The starting design was a nanobody directed at phosphopantetheine adenylyltransferase from Hexamita inflata. Residues are numbered sequentially along each chain shown, not by an antibody scheme.

Target sequence, possibly a single domain: MSFQTVIFGGTFDRIHDGHRLMFQKAVDLVQNNGTIIIGLTGQALLENKAHKDKILSYEQRLLNVTNELRQLTNKQFELTFDEINTKDGSATINEYENGALIVSEETLKGGEHINEVRTQKGLKTLFLAVVGLVKSPNGDKLSSTQIREKE

Starting nanobody: EVQLVESGGGLVQPGGSLRLSCAASGFTRRLLGAAWFRQAPGKEREGVSGIITLNGFAYYADSVKGRFTISSDNAKNTVYLQMNSLRPEDTAVYYCARKNSISFRIFAADKYSYWGKGTLVTVSS

Predicted starting complex, target first:
Amino acid sequence: MSFQTVIFGGTFDRIHDGHRLMFQKAVDLVQNNGTIIIGLTGQALLENKAHKDKILSYEQRLLNVTNELRQLTNKQFELTFDEINTKDGSATINEYENGALIVSEETLKGGEHINEVRTQKGLKTLFLAVVGLVKSPNGDKLSSTQIREKE
Amino acid sequence: EVQLVESGGGLVQPGGSLRLSCAASGFTRRLLGAAWFRQAPGKEREGVSGIITLNGFAYYADSVKGRFTISSDNAKNTVYLQMNSLRPEDTAVYYCARKNSISFRIFAADKYSYWGKGTLVTVSS
Repeated sequence: MSFQTVIFGGTFDRIHDGHRLMFQKAVDLVQNNGTIIIGLTGQALLENKAHKDKILSYEQRLLNVTNELRQLTNKQFELTFDEINTKDGSATINEYENGALIVSEETLKGGEHINEVRTQKGLKTLFLAVVGLVKSPNGDKLSSTQIREKE
Repeated sequence: EVQLVESGGGLVQPGGSLRLSCAASGFTRRLLGAAWFRQAPGKEREGVSGIITLNGFAYYADSVKGRFTISSDNAKNTVYLQMNSLRPEDTAVYYCARKNSISFRIFAADKYSYWGKGTLVTVSS
């Protein structure tokens, strides 16, 4: 299963293993010569965050995500950043013929909302790819390789 | 509208050097990627060198590694190609290309949104 466009977003100020699951999922799902679009939080949306003066610059966060993705694959793709300065972002605006949106369990409701708005605008919905944390032996493992049917 | 202006081409003897410049203007979004392509008579256009302008990370075609150096001056929105130890097979029209994205394989020409008109480099003895 692969997609022409793979989308995800975040601040990525301090990259951790949960983010790396998203990155790995993105490079796994994107078609060769496809596009990964990252909605990267602009400084305007960070003004109300705790410890905002310790948040890396937009450019540094962009470079850090780029470096992480570069290390994960030799696949050919384009990497595009949308600076997100409002809460709506750009994921509800553009047509994507074959698009996936990567979410965590914590952001799944946000992804569902994006698809509701896209439907209201007459746009195709995005395939929601859910990533999660490794669970104990008596719980299901929620990983970047599991894809929930949420279309 | 985005405009790219190349300069620095010309006639040079084998073993000589040239420095190409590509100045960008009229853009409203960050130009994250830049590359030089070239096209010799009767040949397909090929990638020469590319750069991620934000961090200066550079890529080179095997045929030019060690002889060519790409760089950027982000304050001037200008990308340079220093070409040393030039050979007759380097003769071509050199094109500057820019885009708002980062390629992990920088020589996909169809991914570049903005192109200069080209500058001719002739290496002849």

The binder's CDR3 lay along a target strand, with I102 and F104 forming backbone hydrogen bonds to target L79 and F77. Binder K99, S101, S103 and K111 gathered around E78 on that strand. CDR2 rested on the adjacent helix at target E59, L63 and R70, while R30 of CDR1 paired with E59.

All structures and binding effects here are computed estimates that only experiments could confirm. Each step edited the best design so far, called the reference, and was compared with it.

## Step 1: L32I

Binder L32, in CDR1, grazed target L62. With isoleucine there, predicted binding was essentially unchanged, and the reference was retained. I32 made no persistent contact. Elsewhere, binder I106 settled against target Q76, F77 and E78, while binder L54 left E59, changes that may have offset each other.

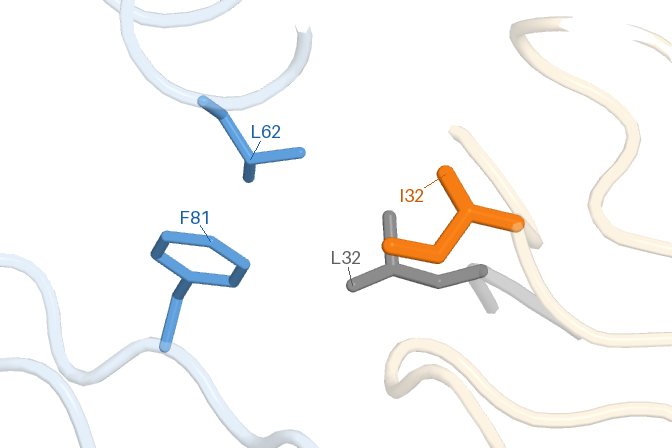
L32I near target L62 and F81, with the old side chain gray, the new one orange and target residues blue. In every panel, a dashed line is a polar contact in that particular model; the description keeps to bonds found in a majority of the models.

## Step 2: L32V

The same leucine beside target L62 was shortened to valine. Predicted binding weakened, and the edit was dropped. The variant could not be placed reliably on the target. Since isoleucine was tolerated, lost hydrophobic bulk is a likelier cause than the altered branching.

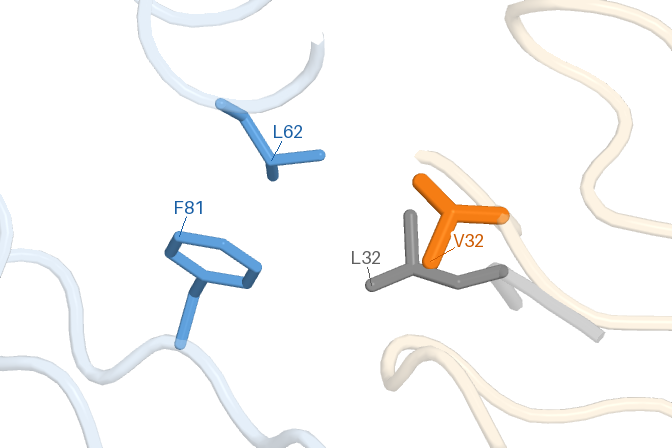
L32V with target L62 and F81.

## Step 3: I52N

Binder I52, in CDR2, had no lasting contact with the target. Asparagine gave weaker predicted binding and was not kept. No dependable pose emerged, and direct contacts do not explain why. The isoleucine may support the binder's own loops.

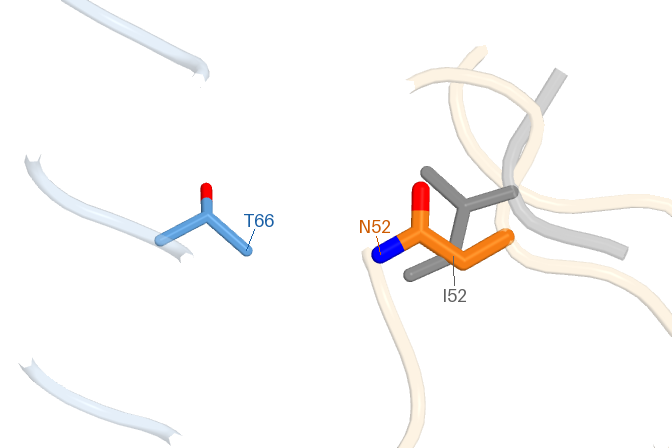
I52N with target T66.

## Step 4: F104L

The ring of binder F104, in CDR3, lay between helix and strand, touching target T66, L69, R70, F77 and L79. Leucine was predicted to bind more weakly, so phenylalanine stayed. The variant's placement was uncertain, but a smaller, nonaromatic side chain probably filled this largely hydrophobic groove less well.

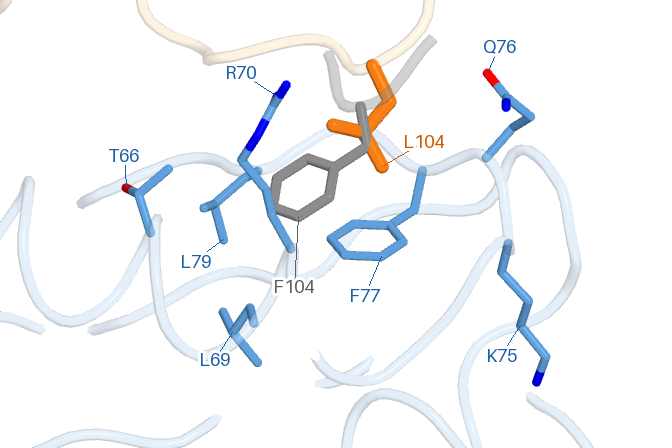
F104L among target T66, L69, R70, K75, Q76, F77 and L79.

## Step 5: S101T

Binder S101, in CDR3, donated a hydrogen bond to target E78. Although threonine keeps the hydroxyl, predicted binding was weaker and the edit was discarded. No clear pose was obtained. The added methyl group may have crowded the loop where it approached the strand.

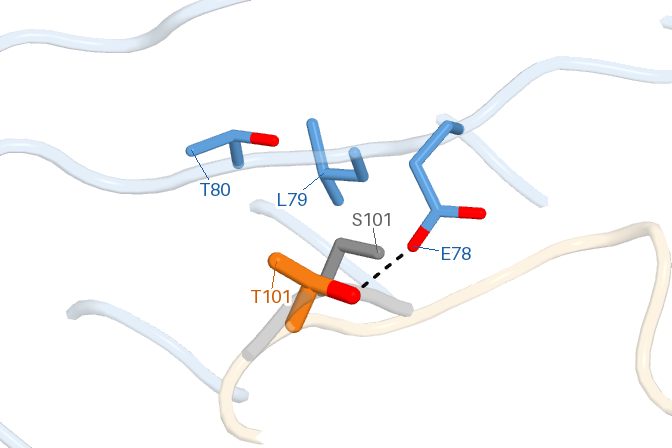
S101T beside target E78, L79 and T80.

## Step 6: I102F

Binder I102 rested its side chain on target T66 while its backbone bonded to L79. Phenylalanine made predicted binding much weaker and was rejected. The complex was poorly defined, possibly because the larger ring disturbed the fit around the backbone pairing.

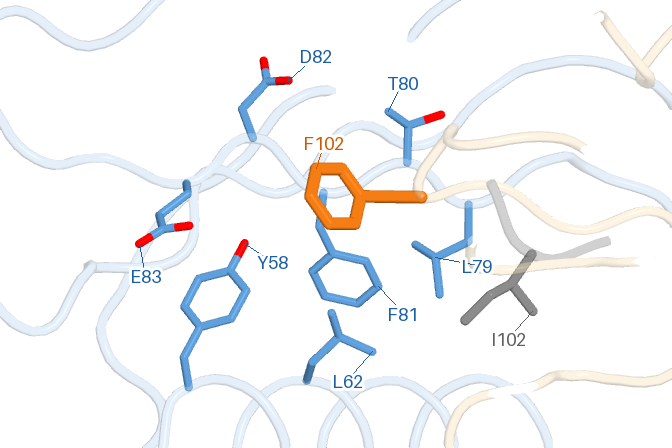
I102F overlaid on the earlier design's pose, with target Y58, L62 and L79 through E83.

## Step 7: I102L

The same isoleucine, against target T66 and L79, was exchanged for its isomer leucine. Much weaker binding was predicted, and the reference stood. With no trustworthy pose, the cause is uncertain, but size and hydrophobicity were evidently insufficient. Isoleucine's β-branched shape may favor the extended backbone needed for strand pairing.

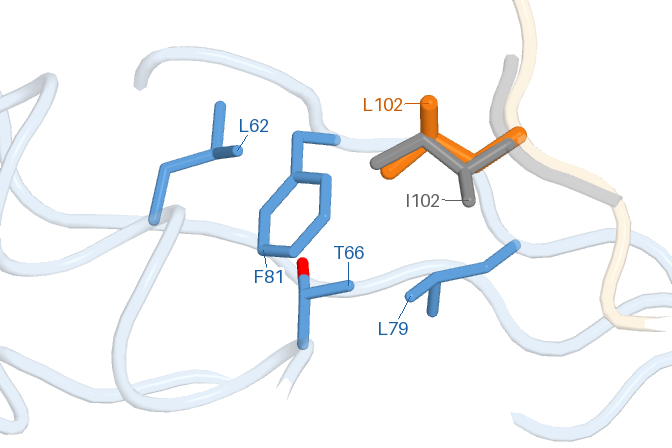
I102L with target L62, T66, L79 and F81.

## Step 8: L32N

Binder L32, lightly touching target L62, became asparagine, which is similar in size but polar. Predicted binding was far weaker, and leucine remained. The variant had no well-defined position on the target. The series suggests that this site needs hydrophobic bulk, perhaps partly to brace the binder itself.

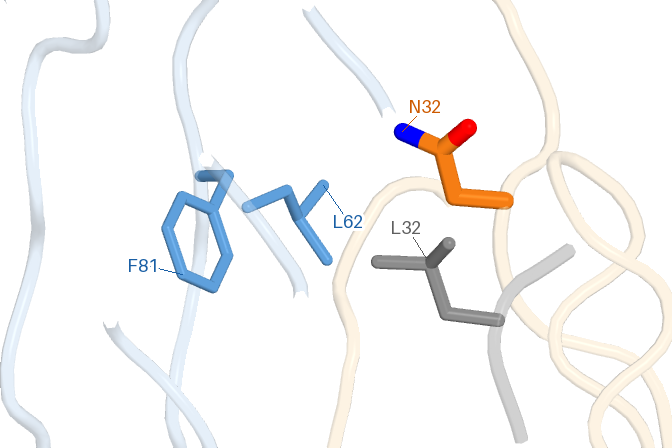
L32N with target L62 and F81.

## Step 9: S101Y and R105L

Two CDR3 residues changed together: S101, hydrogen-bonded to target E78, and R105, which brushed target Q76. The pair weakened predicted binding, and neither edit was kept. No reliable complex was modelled. Crowding by tyrosine would agree with the threonine result, but the two edits' effects could not be separated.

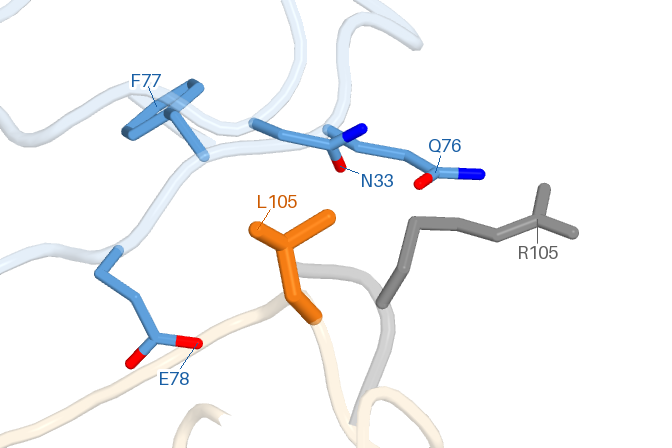
R105L overlaid on the earlier design's pose, with target N33, Q76, F77 and E78.

## Step 10: S103N

Binder S103, in CDR3, also hydrogen-bonded to target E78. Asparagine left predicted binding much weaker and was set aside. The pose was unresolved, so the reason is unclear. An amide can donate hydrogen bonds, but its geometry or backbone preferences may have suited this strand-paired segment poorly.

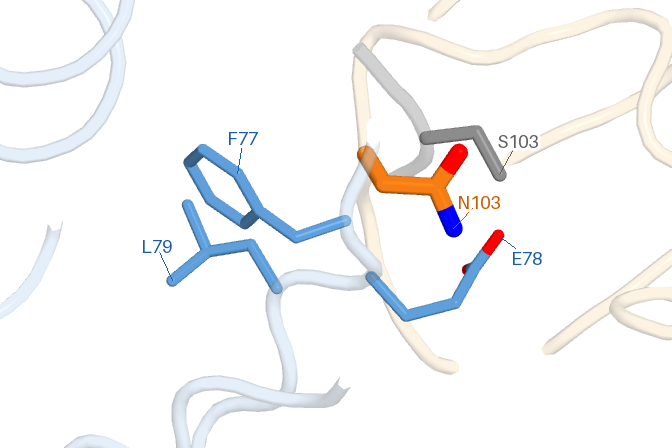
S103N overlaid on the earlier design's pose, with target F77, E78 and L79.

## Step 11: F57M and I102V

Binder F57, in CDR2, leaned on target R70, and binder I102 met T66 and L79. Replacing both gave weaker predicted binding, leaving the reference in place. The variant could not be positioned with confidence. Methionine removed a ring suited to lying against arginine, and valine shortened a hydrophobic contact; either could have been responsible.

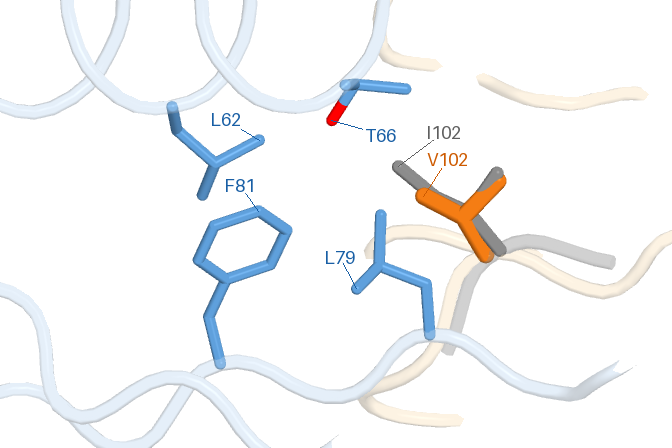
I102V with target L62, T66, L79 and F81.

## Step 12: S101F

Phenylalanine replaced the binder serine whose hydroxyl met target E78. Predicted binding became far weaker, and the edit was abandoned. No credible pose remained. Every replacement tried here was larger than serine, suggesting limited room, and this one also removed the hydrogen-bond donor.

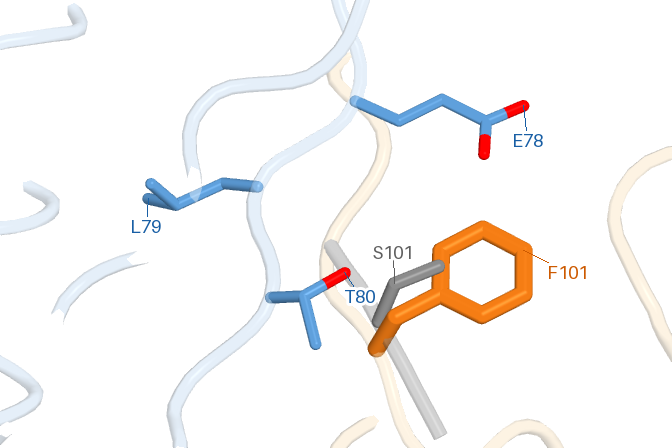
S101F beside target E78, L79 and T80.

## Step 13: N55D

Binder N55, in CDR2, sat against L63 on the target helix. With aspartate, predicted binding was stronger, and the variant became the reference. D55 kept the L63 contact and formed a salt bridge with target R70, while binder I106 came to touch Q76. The likely benefit was a complementary charge added with almost no change in shape.

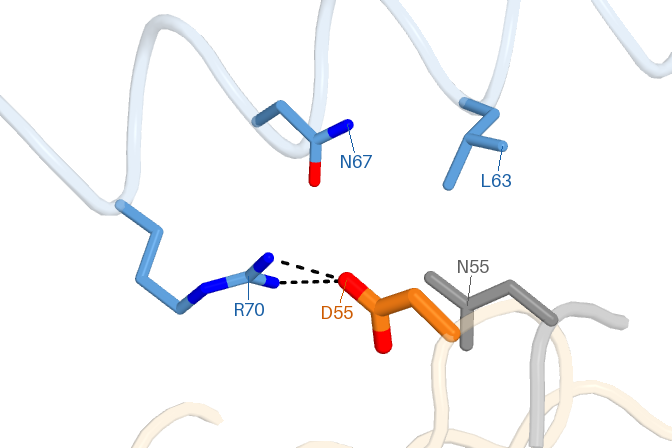
N55D with target L63, N67 and R70.

## Step 14: R30Y

Binder R30, in CDR1, lay against target E59 and formed a salt bridge with it. Tyrosine made little difference to predicted binding, so arginine was retained. Y30 hydrogen-bonded to target E83 instead, and binder R29 formed a salt bridge with that glutamate. These contacts may have compensated for the lost pairing.

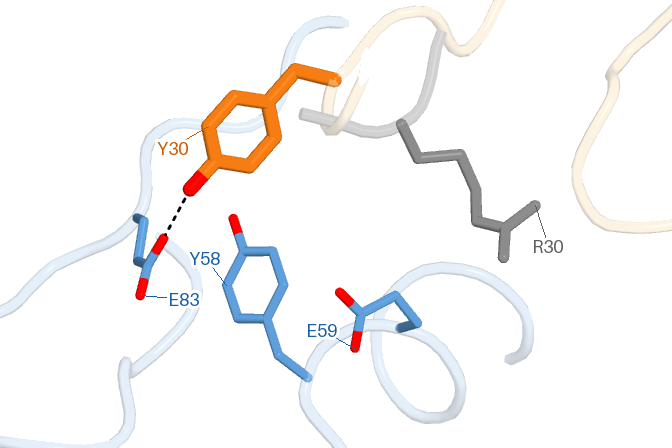
R30Y with target Y58, E59 and E83.

## Step 15: I102S

Binder I102, now nestled against both T66 and L79 of the target, became serine. A large weakening of binding was predicted, and the edit was not adopted. The model gave no dependable placement. Serine can still make backbone hydrogen bonds, but it probably lacked the hydrophobic shape that supported them.

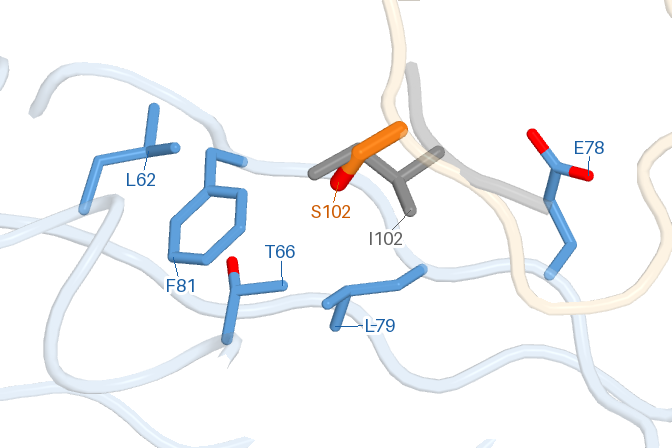
I102S with target L62, T66, E78, L79 and F81.

## Step 16: I106L

Binder I106, in CDR3, lay across target Q76, F77 and E78. Leucine strengthened predicted binding and joined D55 in the new reference. L106 kept the F77 contact and reached N33 in a neighboring target loop. Branching farther from the backbone may have let it fit that surface better.

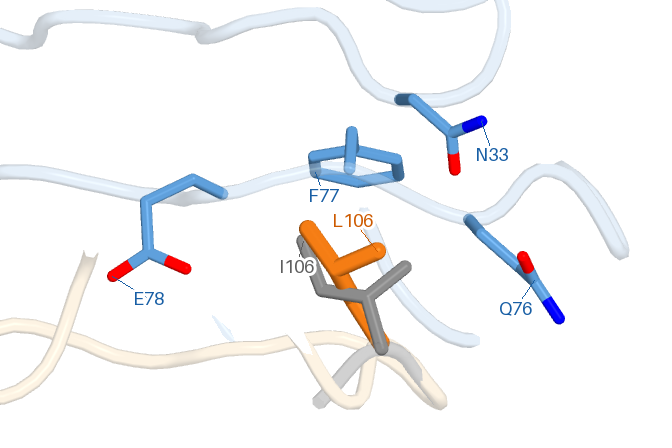
I106L with target N33, Q76, F77 and E78.

## Step 17: R29K and I102F

Binder R29, in CDR1, had no consistent target contact, whereas binder I102 touched T66 and bonded to the L79 backbone. Together the edits produced weaker predicted binding and were discarded. K29 likewise made no stable contact. F102 preserved the backbone bond and touched target L62, T66, L79 and F81. Binder L106 gained a contact with E78, but binder L32 lost L62. The ring may have displaced L32, although a contribution from R29K cannot be excluded.

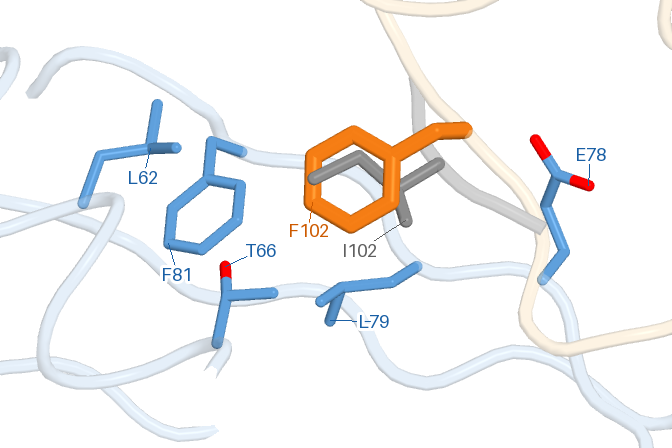
I102F with target L62, T66, E78, L79 and F81.

## Step 18: F57Y and S103F

Binder F57 rested on target R70, and binder S103 hydrogen-bonded to E78. Predicted binding was stronger with both edits, and both were carried forward. Y57 stayed against R70, while F103 lay against E78. Binder S101 shifted from a packing contact with target T80 to a hydrogen bond and pressed against E78, and binder R105 bonded to the T73 backbone. The ring at 103 may have seated the loop better, but neither edit was tested alone.

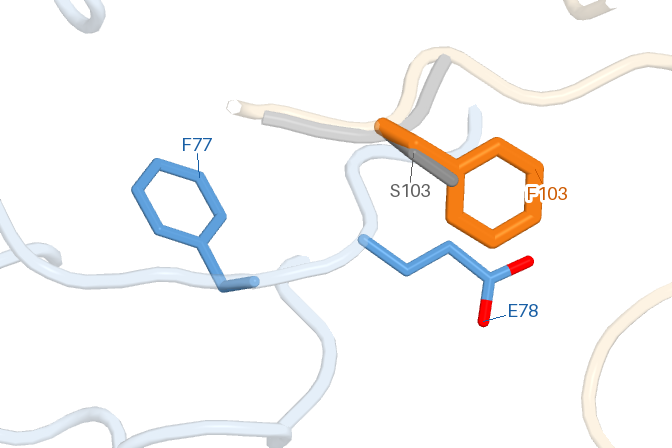
S103F with target F77 and E78.

## The final design

The best design carried N55D, F57Y, S103F and I106L. Its predicted binding was much stronger than that of the starting nanobody, and its interface was modelled with confidence.

Final nanobody: EVQLVESGGGLVQPGGSLRLSCAASGFTRRLLGAAWFRQAPGKEREGVSGIITLDGYAYYADSVKGRFTISSDNAKNTVYLQMNSLRPEDTAVYYCARKNSIFFRLFAADKYSYWGKGTLVTVSS

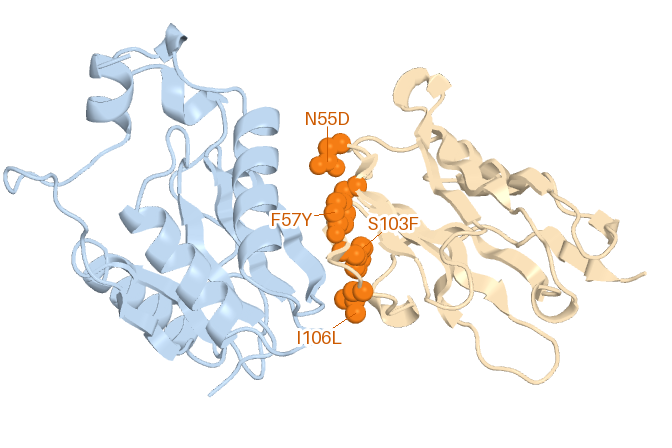
The whole final complex, with the target pale blue, the binder pale orange and side chains that differ from the start as orange spheres.

For this target, the predictions favored a CDR3 paired with the F77–L79 strand through the backbones of binder residues 102 and 104. Position 102 preferred isoleucine against target T66, and 104 preferred phenylalanine in the groove between helix and strand. Target E78 suited a small hydrogen-bond donor at binder 101, with K99 and K111 supplying opposite charge. Leucine at binder 106 fitted against target N33, Q76 and F77.

Along the target helix, the predictions favored aspartate at binder 55 to pair with R70, and leucine or isoleucine at 32 near L62. Tyrosine at 57 and phenylalanine at 103 were favored as a pair, against target R70 and E78 respectively. Binder position 30 accepted either arginine or tyrosine.

The changes to avoid, by these predictions, were enlarging binder 101, replacing I102 even with a close relative, trading the ring at 104 for leucine, shortening 32 to valine, and placing asparagine at 32, 52 or 103.